Side-chain replacements in a minibinder against a Succinatimonas anti-sigma factor antagonist

The target is an anti-sigma factor antagonist from Succinatimonas.

Target sequence: MKITPENFEKYTILTVEGRVDATTAETFYTQTAEFLEKDNKPLLLDFSNLEYISSAGLRSVLKIAKNCQTKHLFFACFALQKPVADVFKFSGFNTIIKIFADKDSAIASLTC

Starting binder sequence: SPPVKLFTADQRDERRAFRAQRDRTIAEMRARGGGDPEVRRMRVQLLDVLTFMYGLAEDQAWRDLFASNLRALRAI

Predicted complex (target, then binder):
Amino acid sequence: MKITPENFEKYTILTVEGRVDATTAETFYTQTAEFLEKDNKPLLLDFSNLEYISSAGLRSVLKIAKNCQTKHLFFACFALQKPVADVFKFSGFNTIIKIFADKDSAIASLTC
Amino acid sequence: SPPVKLFTADQRDERRAFRAQRDRTIAEMRARGGGDPEVRRMRVQLLDVLTFMYGLAEDQAWRDLFASNLRALRAI
């Protein structure tokens, strides 16, 4: 699992690659929380290279979303691959977290 | 951003939509069969994830729906 940050003037994009499961979810949360704390900007997760997510991973995403809510910062995920998108949809997790089809849609939502 | 809601009673439209989507998904998995490798992987993952959703749900109607999903998945 690899996280690559892109720090823009008005928001941060974190690209998440590989698997977010019981063995990686804590690292995913810790690294993401560090970027959020340092930059204190709207946060977008690029899931285009996310191959798998477990309940531990979803819990980490939820914790990040709650941190953003507390700070009054926008949070969303985008570009889910179909197998992961199906899991979000069939679990109902997409009713908790804002999900966009692609990067442009997610960025557009920041400007009203 | 809208607040994070954890499957609350006032999310009635969301629950209705989720139920319809769940029914379609279960039917599709059954039609392919429990022996299909993709169905088997999805089933394992969904059992894990839906157990987590069940624990998050603040409203009994949502919990009942997640429990029904878990039963249906176990039957595949």
């Amino acid at each position: 699992m690899k996280i690559t940050p892109e720090n823009f003037e008005k928001y941060t994009i974190l690209t998440v690659e590989g698997r977010v499961d019981a063995t990686t979810a804590e690292t995913f949360y810790t690294q993401t929380a560090e970027f959020l704390e340092k930059d204190n900007k709207p946060l977008l997760l690029d899931f285009s290279n996310l191959e798998y997510i477990s309940s531990a991973g979803l819990r980490s995403v939820l914790k990040i979303a709650k941190n953003c809510q507390t700070k009054h910062l926008f949070f969303a995920c985008f570009a889910l691959q179909k197998p992961v998108a199906d899991v979000f949809k069939f679990s109902g997790f997409n009713t908790i977290i804002k999900i966009f089809a692609d990067k442009d849609s997610a960025i557009a939502s920041l400007t009203c | 951003s809208p607040p994070v809601k954890l499957f609350t009673a006032d999310q009635r439209d969301e629950r209705r939509a989720f139920r319809a989507q769940r029914d379609r998904t279960i039917a599709e998995m059954r039609a392919r069969g429990g022996g299909d490798p993709e169905v088997r992987r999805m089933r394992v993952q969904l059992l894990d994830v839906l157990t987590f959703m069940y624990g998050l749900a603040e409203d009994q109607a949502w919990r009942d729906l997640f429990a029904s999903n878990l039963r249906a998945l176990r039957a595949i």

All structures and effects on binding described here are predicted by computation, and none has been measured experimentally.

The first variant makes two replacements in the second helix of the starting binder, L50A and F52Y. Leu50 rests on target Ser91, and Phe52 on target Ser55, Leu58 and Arg59. Predicted affinity falls, so the starting design remains the baseline. Tyr52 keeps the same partners, while Ala50 only grazes target Phe90. Lost nonpolar bulk or a poorly accommodated hydroxyl could be responsible.

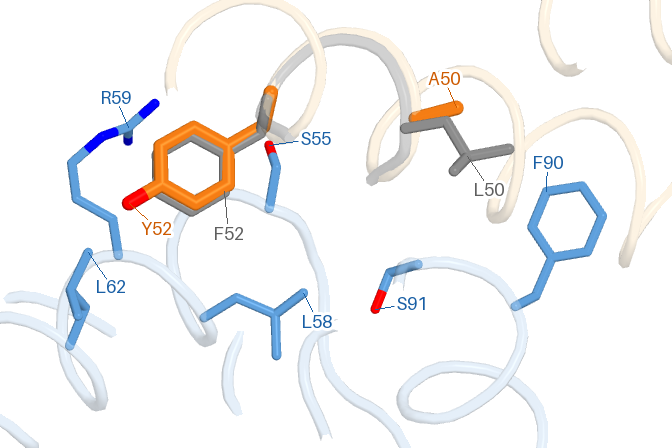
L50A and F52Y beside target Ser55, Leu58, Arg59, Phe90 and Ser91, with old side chains gray, new ones orange and target residues blue. The close-ups each come from a single predicted structure, whose polar contacts are dashed; the text follows the consensus of the predictions, so the two can differ.

Q21R and D48H are made together. Binder Gln21 touches target Lys89, and Asp48 hydrogen-bonds to both the backbone and side chain of target Ser55. The pair is predicted to diminish binding greatly and is dropped. Arg21 still meets Lys89, but His48 makes neither hydrogen bond. The likeliest cause is loss of a compact carboxylate suited to that serine, although D48H is not tested alone.

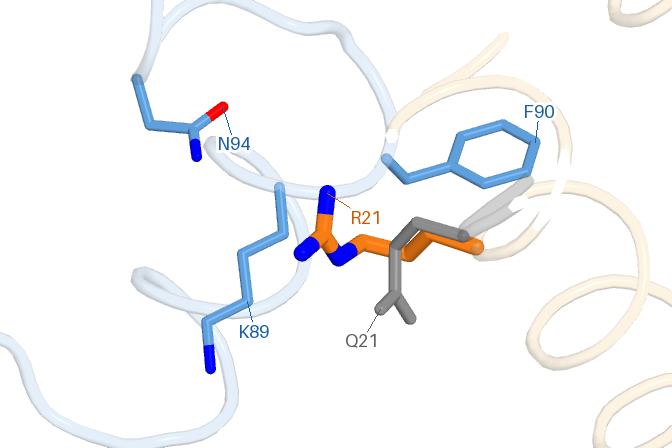
Q21R with target Lys89, Phe90 and Asn94.

R22Q replaces an arginine in the binder's first helix that has no persistent target contact. Predicted affinity is about the same, and the baseline stands. Gln22 hydrogen-bonds to the backbone of target Phe90, but contacts with target Asp86 and Val87 are lost elsewhere, perhaps offsetting the gain.

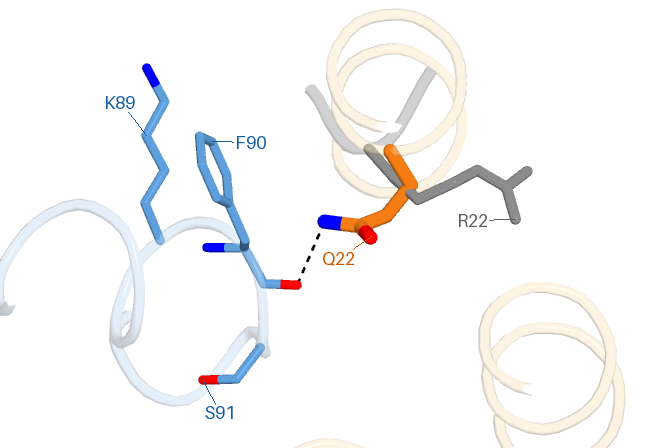
R22Q with target Lys89, Phe90 and Ser91.

In the binder's second helix, M53L replaces a methionine lying against target Ser91 and Phe93. Predicted affinity decreases sharply, so methionine stays. Leu53 retains Ser91 but no longer reaches Phe93. Both side chains are hydrophobic, which suggests that this site also needs the length and flexibility of an unbranched chain.

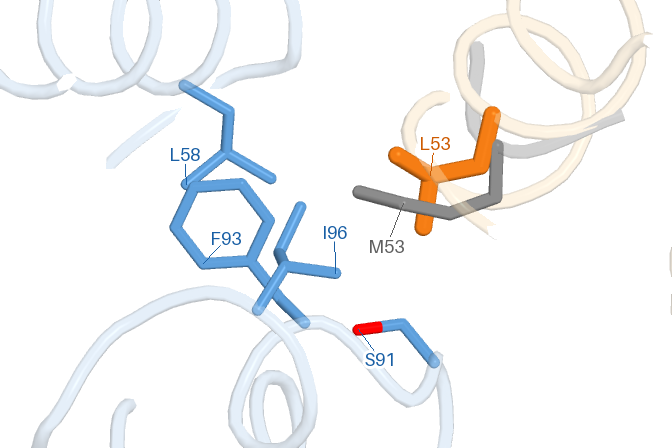
M53L with target Leu58, Ser91, Phe93 and Ile96.

V4L alters the binder's N-terminal loop, where Val4 touches target Ala65 and Gln69 and forms a backbone hydrogen bond to the latter. The replacement is expected to enhance affinity, and this variant becomes the baseline. Leu4 preserves those interactions and adds target Lys66 and Ile96. Its longer side chain probably buries more nonpolar surface, which the hydrocarbon stem of a lysine can also supply.

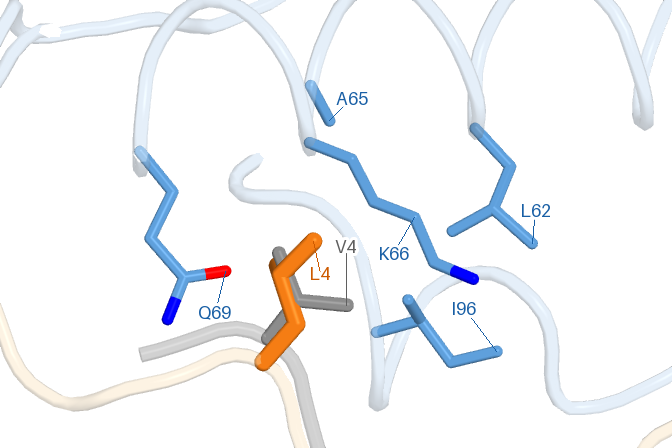
V4L with target Leu62, Ala65, Lys66, Gln69 and Ile96.

The neighboring replacement P3V removes a proline that only brushes target Gln69. No appreciable change in binding is predicted, and proline is retained. Val3 is just as peripheral, which may explain the indifference.

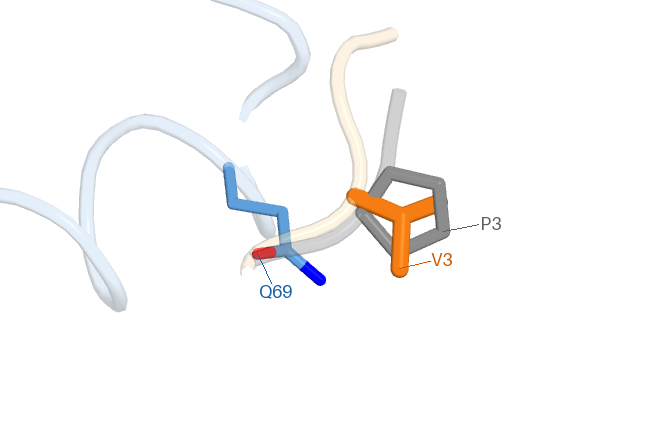
P3V with target Gln69.

L50Y and F52W enlarge two binder residues, Leu50 against target Ser91 and Phe52 against target Ser55, Leu58 and Arg59. Together they are expected to hurt binding and are not kept. Tyr50 hydrogen-bonds to the Ser91 backbone, but the binder shifts on the target. Trp52 lies on target Arg59, Leu62 and Lys63, away from Ser55 and Leu58, and binder Leu4 loses target Lys66. The larger rings may not fit the original arrangement, though neither can be blamed individually.

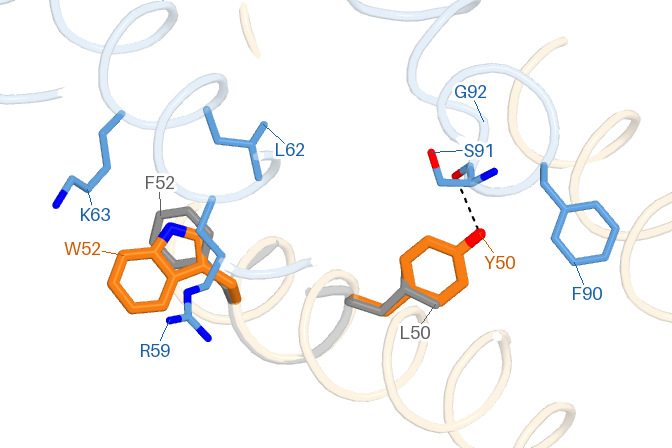
L50Y and F52W with target Arg59, Leu62, Lys63 and Ser91, the old binder superimposed on the new pose.

Another variant combines S1M, at a binder terminus that skims target Phe74, with V49A, at a valine contacting target Leu58, Val87 and Ser91. Predicted affinity holds roughly steady, and neither is adopted. Met1 settles against Phe74, whereas Ala49 scarcely reaches the valine's partners. A gain at the terminus may cancel a loss in the helix, or both effects may be small.

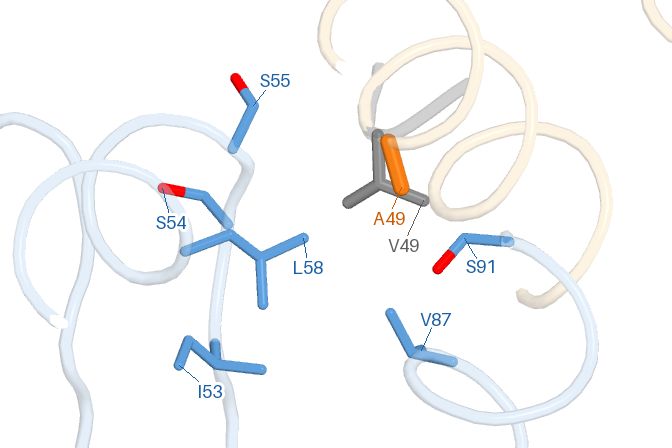
V49A with target Ser55, Leu58, Val87 and Ser91.

M53R introduces a charge where binder Met53 meets target Ser91 and Phe93. Predicted affinity falls steeply, and the baseline is unchanged. Arg53 keeps both partners, adds target Gly92 and Ile96, and hydrogen-bonds to target Thr95 and the Gly92 backbone. These bonds probably fail to repay the cost of stripping water from a charged group in a largely nonpolar site.

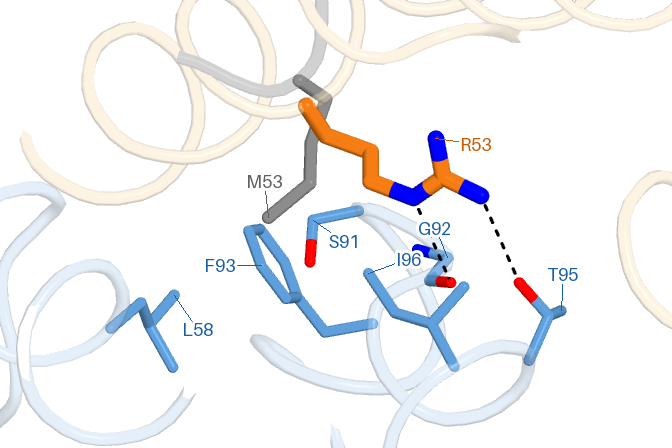
M53R with target Ser91, Gly92, Phe93, Thr95 and Ile96.

F18M and L46V change binder Phe18, which covers target Phe90, Ser91 and Gly92, and binder Leu46, which also touches Phe90. This variant is predicted to diminish binding and is set aside. Met18 makes only glancing contacts, while Val46 still meets Phe90. Shrinking both side chains at once may leave this patch too loosely packed. Binder Glu28 also comes near target Asp86, a possible source of repulsion.

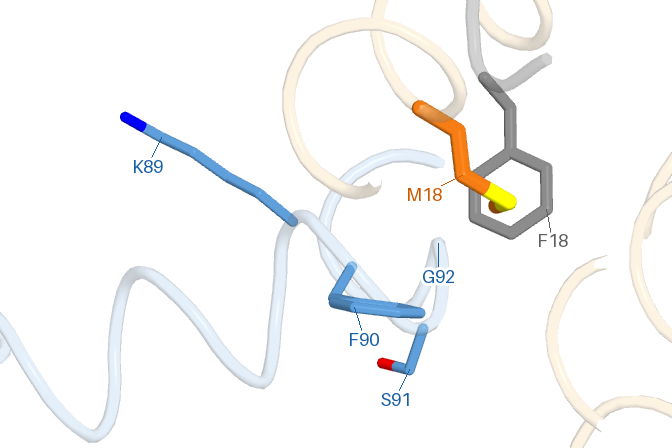
F18M with target Lys89, Phe90, Ser91 and Gly92.

F18L and L46Y change the same two binder residues, both in contact with target Phe90 in the baseline. Predicted affinity rises, and both replacements join V4L in the baseline. Leu18 touches only target Gly92, but Tyr46 spans target Val87 and Phe90, and binder Ile26, Leu50 and Leu73 now also meet Phe90. A fuller hydrophobic enclosure of that ring, built from all three binder helices, plausibly outweighs the contacts lost at position 18. The credit belongs to the pair, since neither is tested separately.

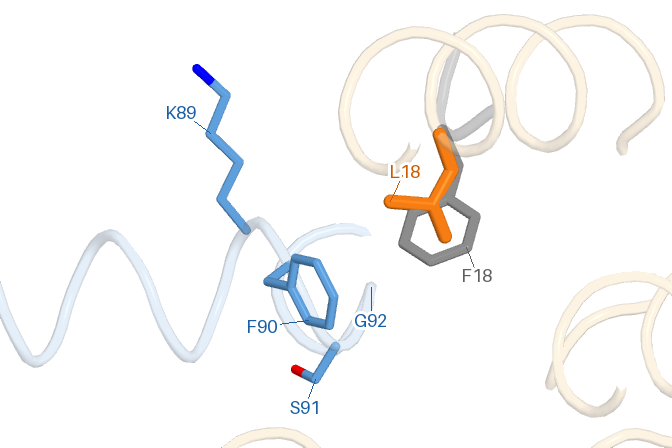
F18L with target Lys89, Phe90, Ser91 and Gly92.

T25V exchanges the hydroxyl of binder Thr25, which borders target Phe90, for a methyl group. The replacement is expected neither to help nor to hurt, and threonine stays. Val25 maintains the contact, suggesting that the hydroxyl is dispensable.

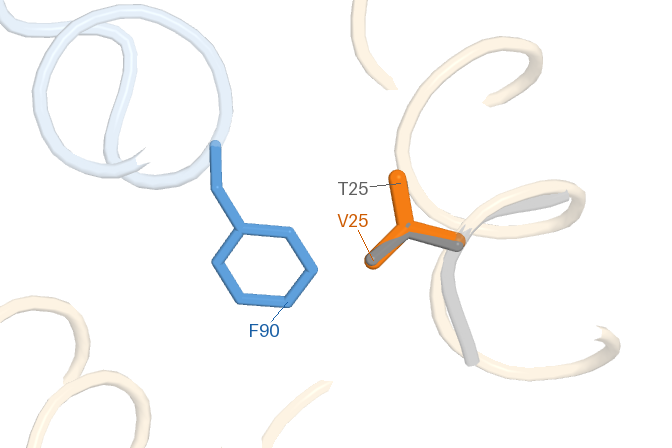
T25V with target Phe90.

Q45M is paired with F66Y. Binder Gln45 lies against target Tyr52 and Val87 and hydrogen-bonds to the backbone of target Ile53, while Phe66, in the binder's third helix, lightly touches target Ser91. Predicted affinity decreases, and the pair is discarded. Met45 keeps the packing without the hydrogen bond, and Tyr66 gains a bond to the Ser91 backbone. Leaving the Ile53 backbone without its partner may be the cost, but a penalty from the tyrosine cannot be excluded.

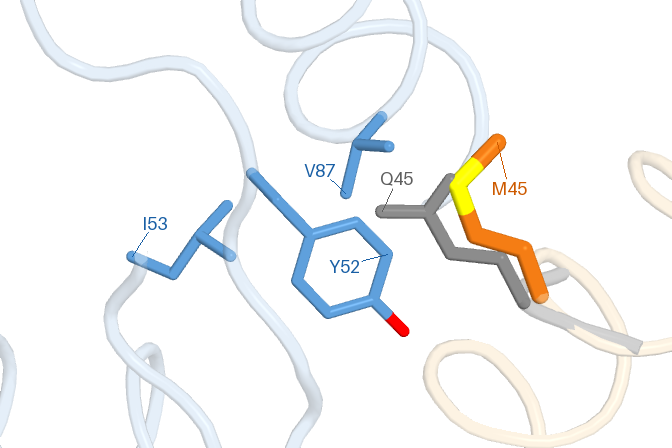
Q45M with target Tyr52, Ile53 and Val87.

Q21E places a negative charge where binder Gln21 touches target Lys89. Predicted binding is essentially unaltered, so glutamine remains. Glu21 contacts the lysine without forming a salt bridge, perhaps because water already satisfies both charges.

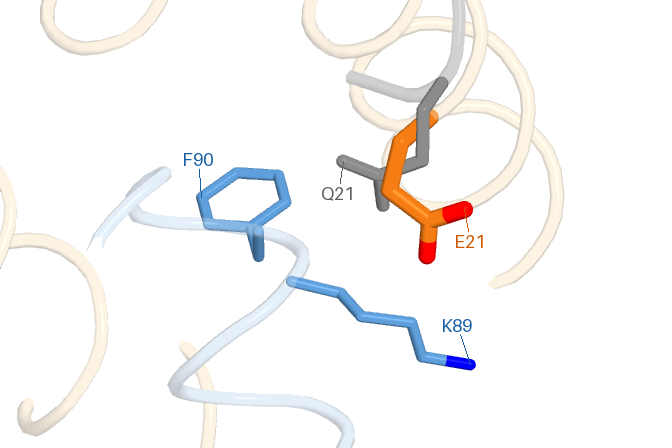
Q21E with target Lys89 and Phe90.

With T25N, an amide replaces the binder threonine beside target Phe90. This leaves predicted affinity about level and is not carried forward. Asn25 still touches the ring, although binder Ile26 loses its contact there. Position 25 appears to accept small side chains of differing polarity.

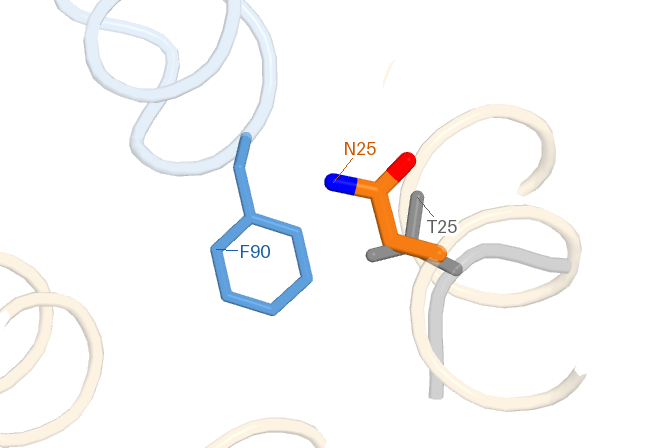
T25N with target Phe90.

R22F replaces binder Arg22, which in the current baseline leans on target Phe90 and hydrogen-bonds to the backbones of Phe90 and Ser91. Little effect on affinity is expected, and arginine is kept. Phe22 lies against Phe90 without either bond. Aromatic packing may compensate, or the bonds may contribute little.

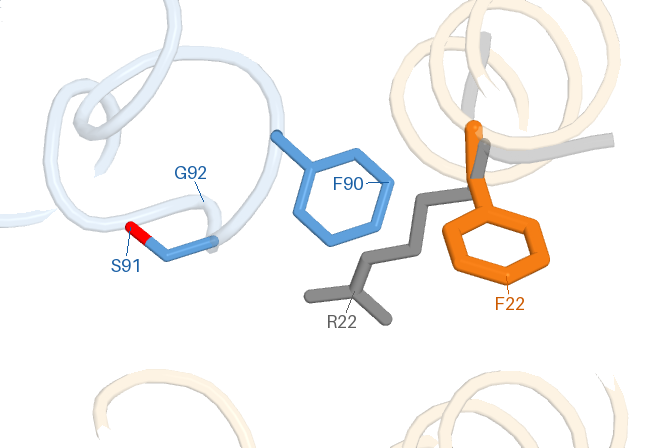
R22F with target Phe90, Ser91 and Gly92.

The best design overall carries V4L, F18L and L46Y. It is predicted to bind better than the starting design, and its interface is modelled with confidence.

Final binder sequence: SPPLKLFTADQRDERRALRAQRDRTIAEMRARGGGDPEVRRMRVQYLDVLTFMYGLAEDQAWRDLFASNLRALRAI

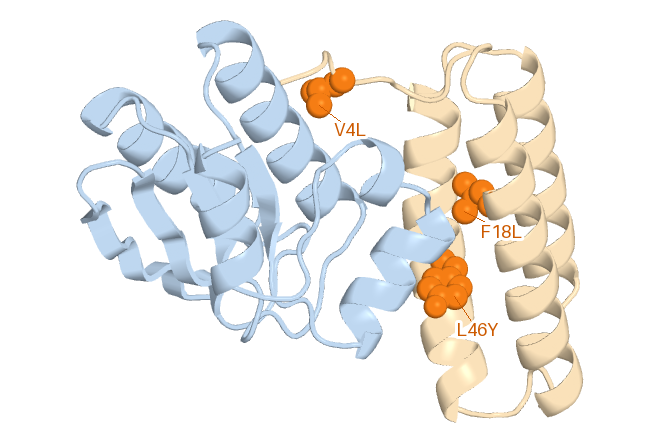
The final complex, with the target pale blue, the binder pale orange and the side chains from V4L, F18L and L46Y as orange spheres.

The predictions favor a binder that covers this target's nonpolar patches with well-fitted hydrophobic side chains. Leucine at binder position 4 suits the surface at target Ala65 and Lys66, and Leu18 with Tyr46 is the preferred combination around target Phe90. Position 53 favors the slender, uncharged methionine against target Leu58, Ser91 and Phe93. Evidence from paired replacements also supports keeping Leu50 and Phe52, along with two polar anchors, Asp48 for target Ser55 and Gln45 for the backbone of target Ile53.

The same predictions argue against leucine or arginine at binder position 53, removing either polar anchor, enlarging positions 50 and 52 together, and shrinking positions 18 and 46 together. Positions 3, 21, 22 and 25 tolerate the single replacements tried but gain nothing evident from them. Added hydrogen bonds do not by themselves raise predicted affinity here, and the gains instead accompany more complete nonpolar packing.